# Minibinder edits against a chemoreceptor zinc-binding domain-containing protein

The target was a chemoreceptor zinc-binding domain-containing protein from Cyanophyceae.

Target sequence: MVNFSLAKAKHAIWNVKLTTFIGCNNAAAPENCLVSYRDCQFGKWLYTQGLSGYRTLAEMREIELVHRQLHQMALEVIQLKEANQIQMAQEKVIEMQIVSQRMMQLMDKVAQTATVSSQN

Starting binder: SEEKKKIIKEIFKEILDVLIILYGNQGSKIIKKFKKIFKRYEKKEKKMSEKELKLTEKRLAKLAEAASKYDEKEIDEVLKDFE

Backbone model:
Amino acid sequence: MVNFSLAKAKHAIWNVKLTTFIGCNNAAAPENCLVSYRDCQFGKWLYTQGLSGYRTLAEMREIELVHRQLHQMALEVIQLKEANQIQMAQEKVIEMQIVSQRMMQLMDKVAQTATVSSQN
Amino acid sequence: SEEKKKIIKEIFKEILDVLIILYGNQGSKIIKKFKKIFKRYEKKEKKMSEKELKLTEKRLAKLAEAASKYDEKEIDEVLKDFE
């Protein structure tokens, strides 16, 4: 059984770590904030279990697209902070949070579909 | 399974890191309560049923989501459910 709850937790943790990097002048090394879309803990779940289990669902394909979009936006946020454009980085994070909420809603839909299928 | 328990433990540790970043300079009651919950999980994990593990996973996901919104009230509510 694919574990959507833990996948959502991994994504939420990633979001907080990126957001706190922007607001903290003593931010940790870029490694905590510079993880490729395949190498973050959500990405590892997605490409090893999520897509292999639920590839045929349109919502799962959309999750993959949105996840890659989030990582591109995260790179932009990091570049803006490194350029000392903190207000612009914060504005980009707000956009990311909207996209992240959409991904979380898609995750809920896929999980609901998976639950119905296993009960039947 | 042992893999699921490993992942749950990793998420506990990561949420603790997040809570320390958010509240750690003040001796936060949130951090103290979460540490107590984590210790309780570590003592109980070998005896936990699949239903109990699923509930733990759901609560960890809710807690991580609340932290991502910086919603201290929601964090407190989820911690109460954990108790």

All structures and binding effects described here were computed, not measured.

## Step 1: valine in place of Ile8, leucine in place of Ala64

For Val8 with Leu64, the model expected binding to fall. In the starting binder, Ile8 on helix 1 lay against target Leu6, and Ala64 on helix 3 against target Ala9. The variant had no reliable pose. Leucine may have crowded a close fit between alanines, though neither edit was tried alone.

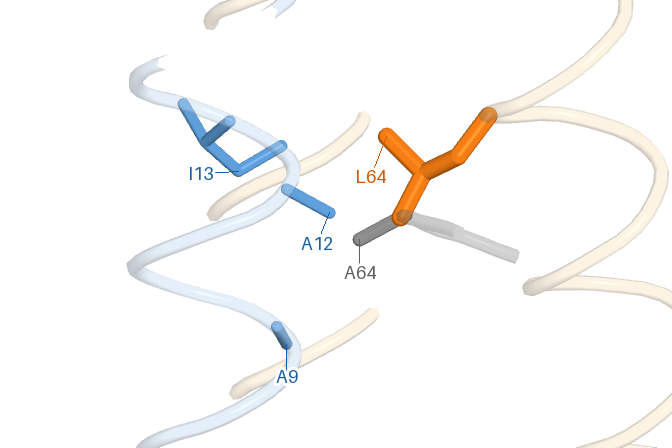
Leucine (orange) in place of Ala64 (gray), with target Ala9, Ala12 and Ile13 (blue). In every panel, a dashed line is a polar contact in that particular model; the text counts only contacts that most of the models share.

## Step 2: glutamate in place of Ile21, lysine in place of Leu22

With these helix 1 edits, predicted binding stayed about level. Glu21 kept isoleucine's contact with target Thr20, whereas Lys22 lost leucine's contact with target Val16. Gains elsewhere, including a salt bridge from binder Glu14 to target Lys17, may have compensated. The starting design remained the current lead.

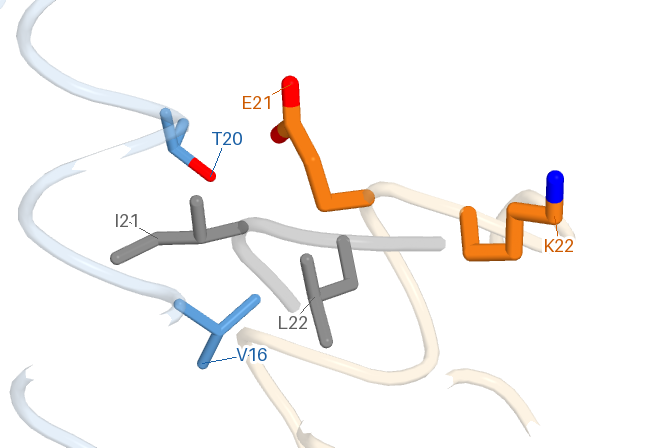
Glutamate in place of Ile21 and lysine in place of Leu22, with target Val16 and Thr20.

## Step 3: glutamine in place of Glu57, tyrosine in place of Lys58

This helix 3 variant was predicted to bind far worse. Glu57 had hydrogen-bonded to target Asn3 and rested on target Leu6, while Lys58 only grazed target Ser5. No dependable pose emerged, but glutamine's neutral amide was plausibly a poorer hydrogen-bond acceptor than the carboxylate.

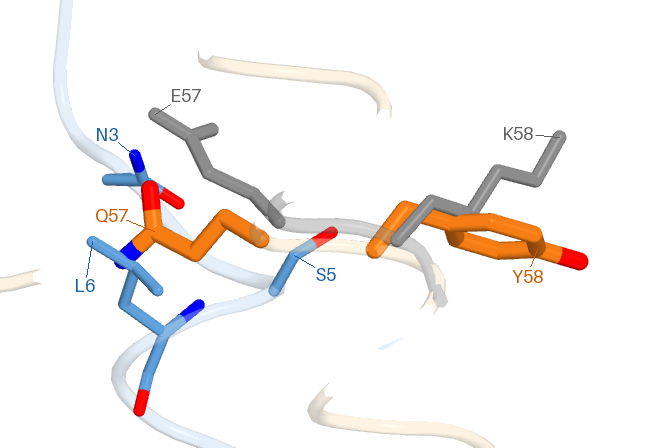
Glutamine in place of Glu57 and tyrosine in place of Lys58, overlaid on the earlier pose, with target Asn3, Ser5 and Leu6.

## Step 4: serine in place of Glu10, tryptophan in place of Leu22

The computed affinity with Ser10 and Trp22 trailed far behind the current lead's. On helix 1, Glu10 had scarcely reached target Lys10, and Leu22 had met target Val16. The variant could not be placed reliably, so crowding by the large indole remained a conjecture.

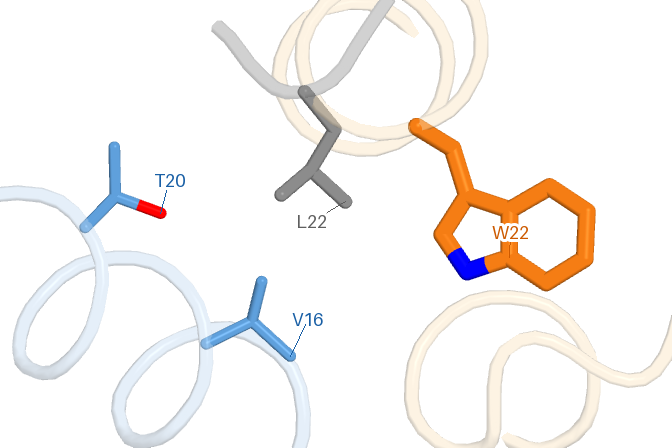
Tryptophan in place of Leu22, with target Val16 and Thr20.

## Step 5: methionine in place of Glu14, arginine in place of Glu57

Met14 and Arg57 in the binder were expected to lower affinity sharply. Glu14 on helix 1 had lain against target Ile13 and hydrogen-bonded to target Gln41, while Glu57 bonded to target Asn3. The new pose was uncertain, but neither replacement could readily mimic a carboxylate.

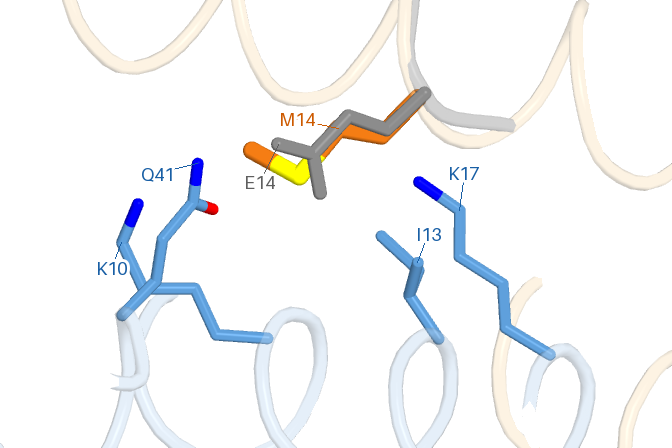
Methionine in place of Glu14, overlaid on the earlier pose, with target Ile13, Lys17 and Gln41.

## Step 6: threonine in place of Val18, valine in place of Leu60

For Thr18 with Val60, the model expected weaker binding. Val18 on helix 1 had contacted target Val16 and Lys17, and Leu60 on helix 3 had brushed target Ala9. Without a trustworthy pose, added polarity at 18 and valine's lower helix propensity at 60 both remained possible causes.

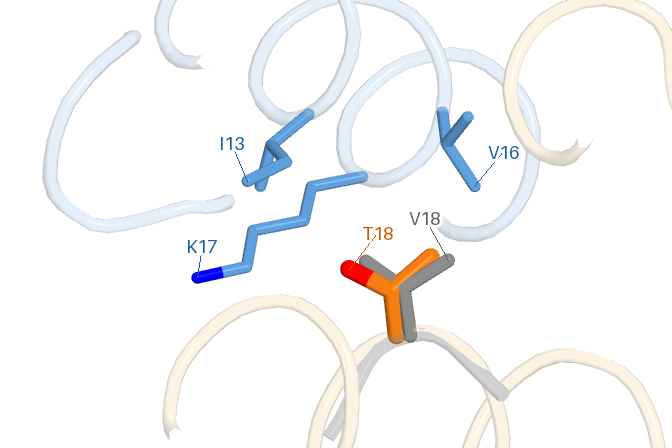
Threonine in place of Val18, with target Ile13, Val16 and Lys17.

## Step 7: methionine in place of Ile11, leucine in place of Tyr70

With Met11 and Leu70, predicted binding went down. Ile11 on helix 1 had nestled among target Leu6, Ala9 and Lys10, and the binder's loop residue Tyr70 had touched target Thr19. Flexible methionine may have fitted less snugly, although the pose was unresolved.

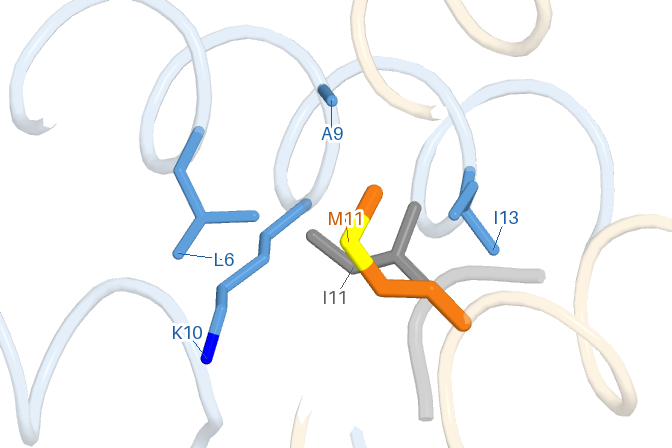
Methionine in place of Ile11, with target Leu6, Ala9 and Lys10.

## Step 8: valine in place of Ile7, phenylalanine in place of Ser68

This variant was predicted to bind about as well as the current lead and was not kept. Val7 on helix 1 retained the contact with target Leu6. On helix 3, Ser68 had met only target Ala12, whereas Phe68 also reached target Asn15, Gln97, Ser100, Gln101 and Met104. Binder Tyr70 lost contact with target Thr19, perhaps offsetting the wider coverage.

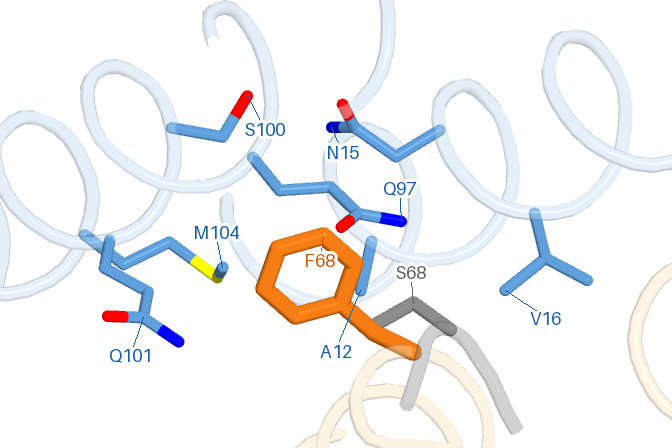
Phenylalanine in place of Ser68, with target Ala12, Asn15, Gln97 and Met104.

## Step 9: serine in place of Glu10, proline in place of Leu22

Modelled affinity with Ser10 and Pro22 fell short of the current lead's. Glu10 had been peripheral, but Leu22 had covered target Val16. Proline lacks a backbone amide hydrogen and may have distorted helix 1, though no reliable pose confirmed this.

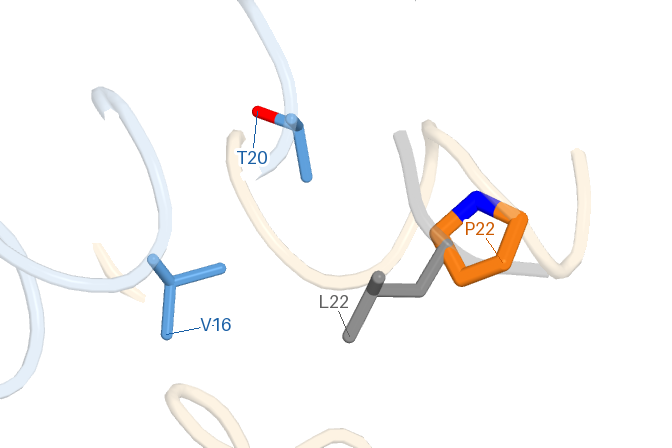
Proline in place of Leu22, overlaid on the earlier pose, with target Val16 and Thr20.

## Step 10: aspartate in place of Glu14, alanine in place of Ile15

These helix 1 edits were expected to reduce affinity greatly. Both original side chains had pressed against target Ile13, and Glu14 had also reached target Gln41. Shortening both probably uncovered that hydrophobic isoleucine, but the variant's placement was uncertain.

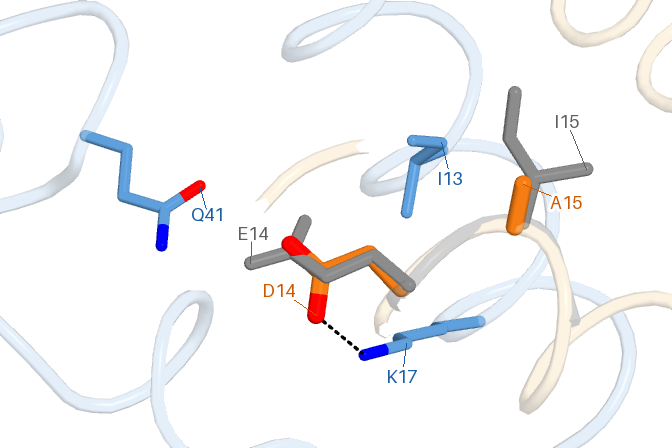
Aspartate in place of Glu14 and alanine in place of Ile15, with target Ile13, Lys17 and Gln41.

## Step 11: glutamate in place of Ile7, tryptophan in place of Lys58

For Glu7 with Trp58, the model expected binding to rise. Glu7 preserved the contact with target Leu6 and added packing and a salt bridge with target Lys10. Trp58, like lysine, only skimmed target Ser5. Binder Glu14 also gained a salt bridge to target Lys17, and binder Tyr70 a hydrogen bond to target Thr19. Charge pairing seemed the likeliest explanation, though neither edit was isolated. Both entered the current lead.

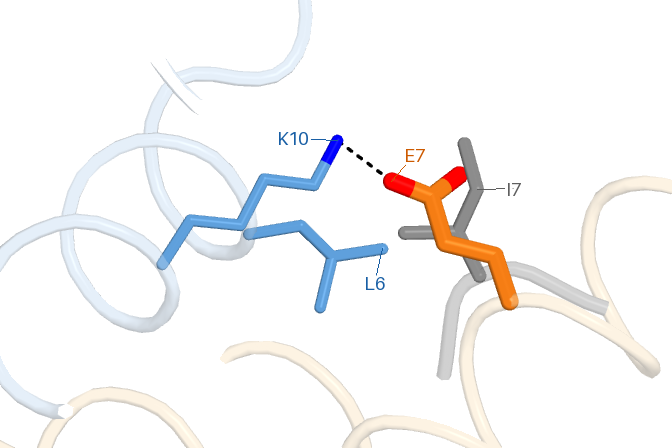
Glutamate in place of Ile7, with target Leu6 and Lys10.

## Step 12: methionine in place of Ser68, arginine in place of Tyr70

With Met68 and Arg70, predicted binding went up greatly. Met68 kept serine's contact with target Ala12, extended to target Asn15, Ser100 and Met104, and made a backbone hydrogen bond to target Gln97. Arg70 gave up tyrosine's packing against target Val16 and Thr20 but retained the hydrogen bond to target Thr19. Methionine may have adapted to this patch better than rigid phenylalanine, although the accompanying edits differed. This variant became the current lead.

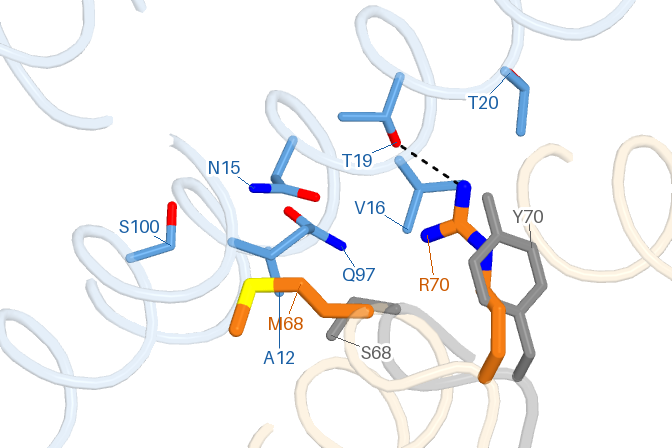
Methionine in place of Ser68 and arginine in place of Tyr70, with target Ala12, Asn15, Thr19 and Gln97.

## Step 13: glutamine in place of Glu10, glutamate in place of Lys51

This variant was predicted to bind about the same and was set aside. Neither position 10 on helix 1 nor 51 on helix 3 engaged the target steadily, before or after. Binder Glu14 lost its salt bridge to target Lys17 without evident cost.

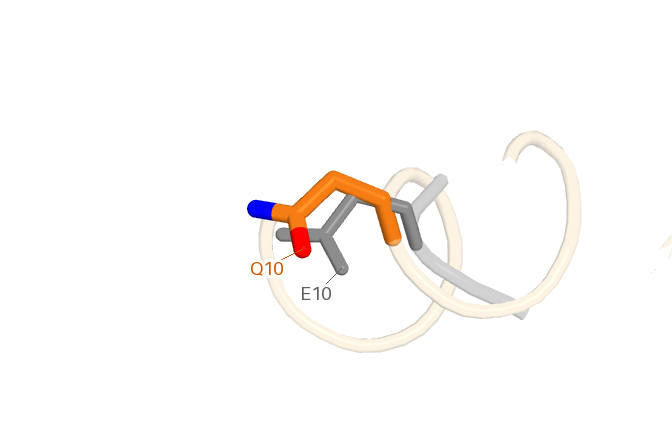
Glutamine in place of Glu10, with no target residue near enough to draw.

## Step 14: asparagine in place of Val18, arginine in place of Lys43

Computed affinity with Asn18 and Arg43 roughly equalled the current lead's. Asn18 kept valine's contacts with target Ile13 and Val16 and hydrogen-bonded to the former's backbone, perhaps repaying the cost of burying an amide. Position 43 on helix 2 made no lasting target contact with either residue. Neither edit was retained.

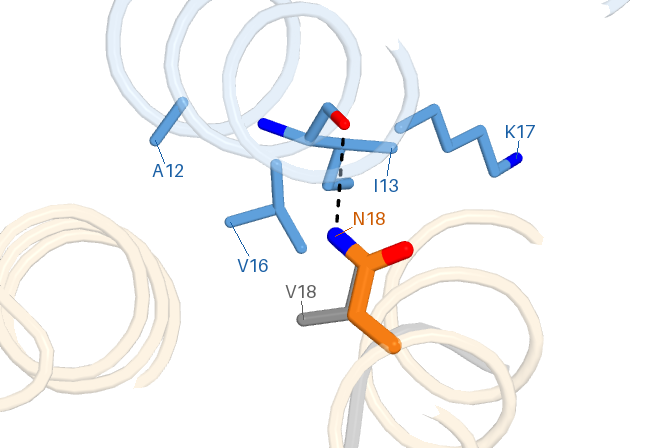
Asparagine in place of Val18, with target Ile13 and Val16.

## Step 15: valine in place of Ile11, glutamate in place of Trp58

Val11 and Glu58 in the binder were expected to lower affinity. Ile11 had by then settled against target Ile13, whereas the shorter valine met target Leu6. Position 58 still only grazed target Ser5. Binder Glu14 lost its salt bridge, but that had been tolerated in step 13, so poorer coverage of target Ile13 was a more plausible cause.

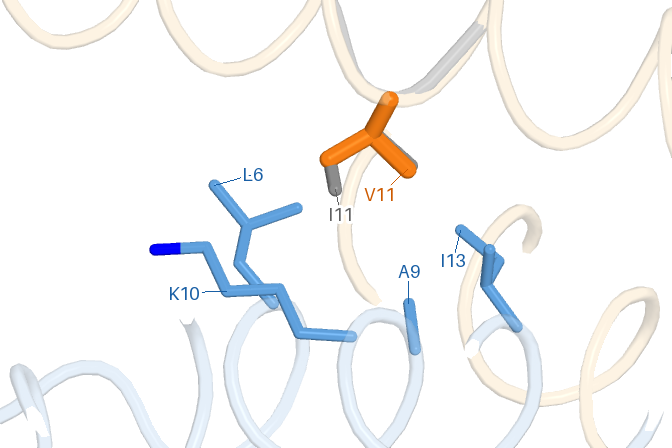
Valine in place of Ile11, with target Leu6 and Ile13.

## Step 16: threonine in place of Glu57, valine in place of Ala61

For this helix 3 pair, the model expected binding to fall steeply. Thr57 still touched target Leu6 but lost the hydrogen bond to target Asn3. Val61 added target Lys8 to alanine's contact with target Ser5. The missing bond, extra bulk at a close approach, or both could have been responsible.

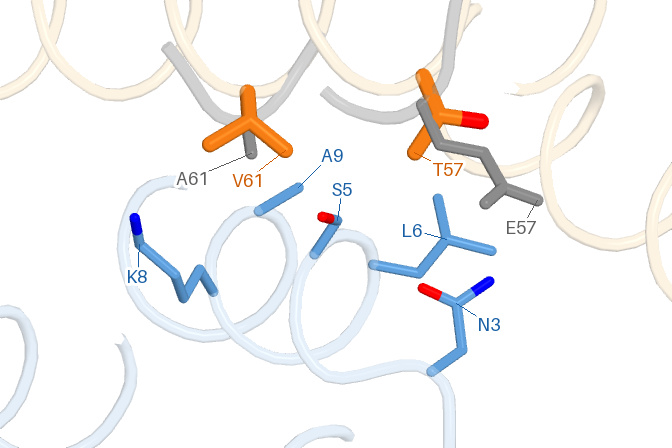
Threonine in place of Glu57 and valine in place of Ala61, with target Asn3, Ser5, Leu6 and Lys8.

## Step 17: phenylalanine in place of Glu65, tyrosine in place of Arg70

With Phe65 and Tyr70, predicted binding dropped. Glu65 on helix 3 had formed a salt bridge with target Lys8 and touched target Met104. Phenylalanine contacted both, plus target Ala12, but offered no charge. Tyr70 lacked arginine's hydrogen bond to target Thr19, and binder Met68 slipped off target Ser100 and Met104. The new packing apparently could not cover these losses.

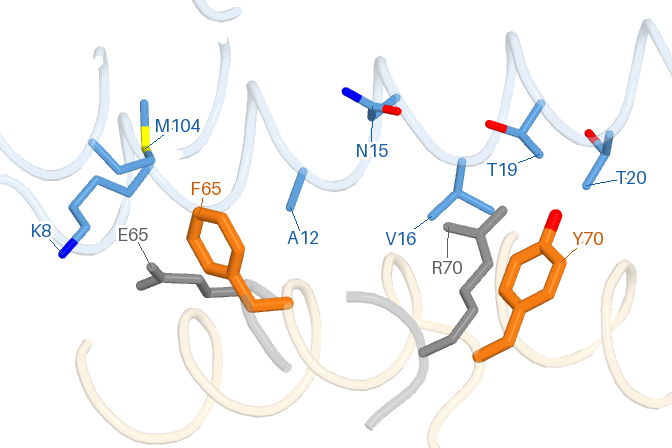
Phenylalanine in place of Glu65 and tyrosine in place of Arg70, with target Lys8, Thr19 and Met104.

## Step 18: glutamate in place of Asp17, lysine in place of Glu65

This variant was predicted to bind worse. On helix 1, Glu17 formed a salt bridge with target Lys17, which aspartate had hardly reached. Lys65 kept the contact with target Met104 but lost the bridge to target Lys8. As in step 17, removing that acid may have outweighed the gain.

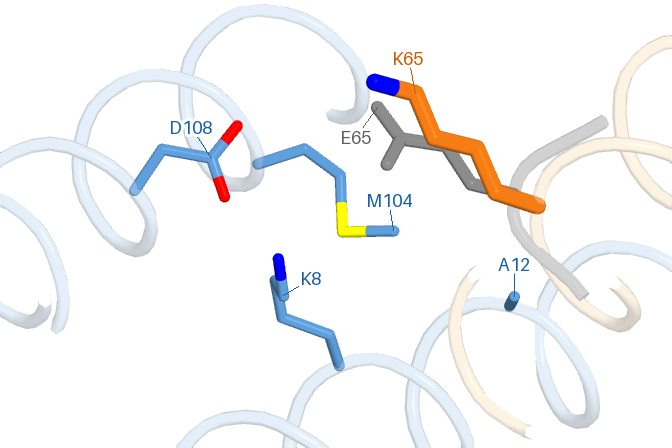
Lysine in place of Glu65, with target Lys8, Met104 and Asp108.

## The final design: Glu7, Trp58, Met68 and Arg70

The best design came from step 12, included the edits from step 11, and was predicted to bind far better than the start.

Final binder: SEEKKKEIKEIFKEILDVLIILYGNQGSKIIKKFKKIFKRYEKKEKKMSEKELKLTEWRLAKLAEAAMKRDEKEIDEVLKDFE

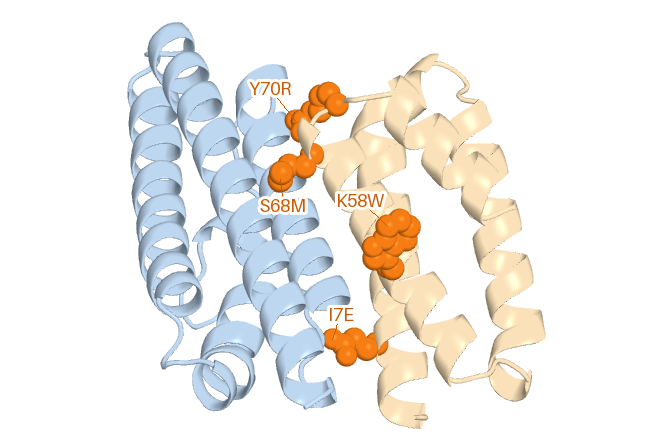
The final complex, with the target pale blue, the binder pale orange and the changed side chains as orange spheres.

## What the target wants from a binder

The predictions favored hydrophobic packing flanked by acids. On binder helix 1, Ile11, Ile15, Val18, Ile21 and Leu22 covered target Ile13, Val16 and Thr20, although positions 18, 21 and 22 tolerated some polar replacements. Binder glutamates at 7, 14 and 65 paired with target Lys10, Lys17 and Lys8, respectively. On helix 3 and the following loop, the favored arrangement had Glu57 hydrogen-bonded to target Asn3, small alanines at 61 and 64, flexible Met68 between target Ala12 and Met104, and Arg70 hydrogen-bonded to target Thr19.

The predictions disfavored variants that replaced binder Glu14, Glu57 or Glu65, shortened Ile11 or Ile15, enlarged Ala61 or Ala64, or put tryptophan or proline at 22. Because edits always came in pairs, these preferences for single positions remained inferences.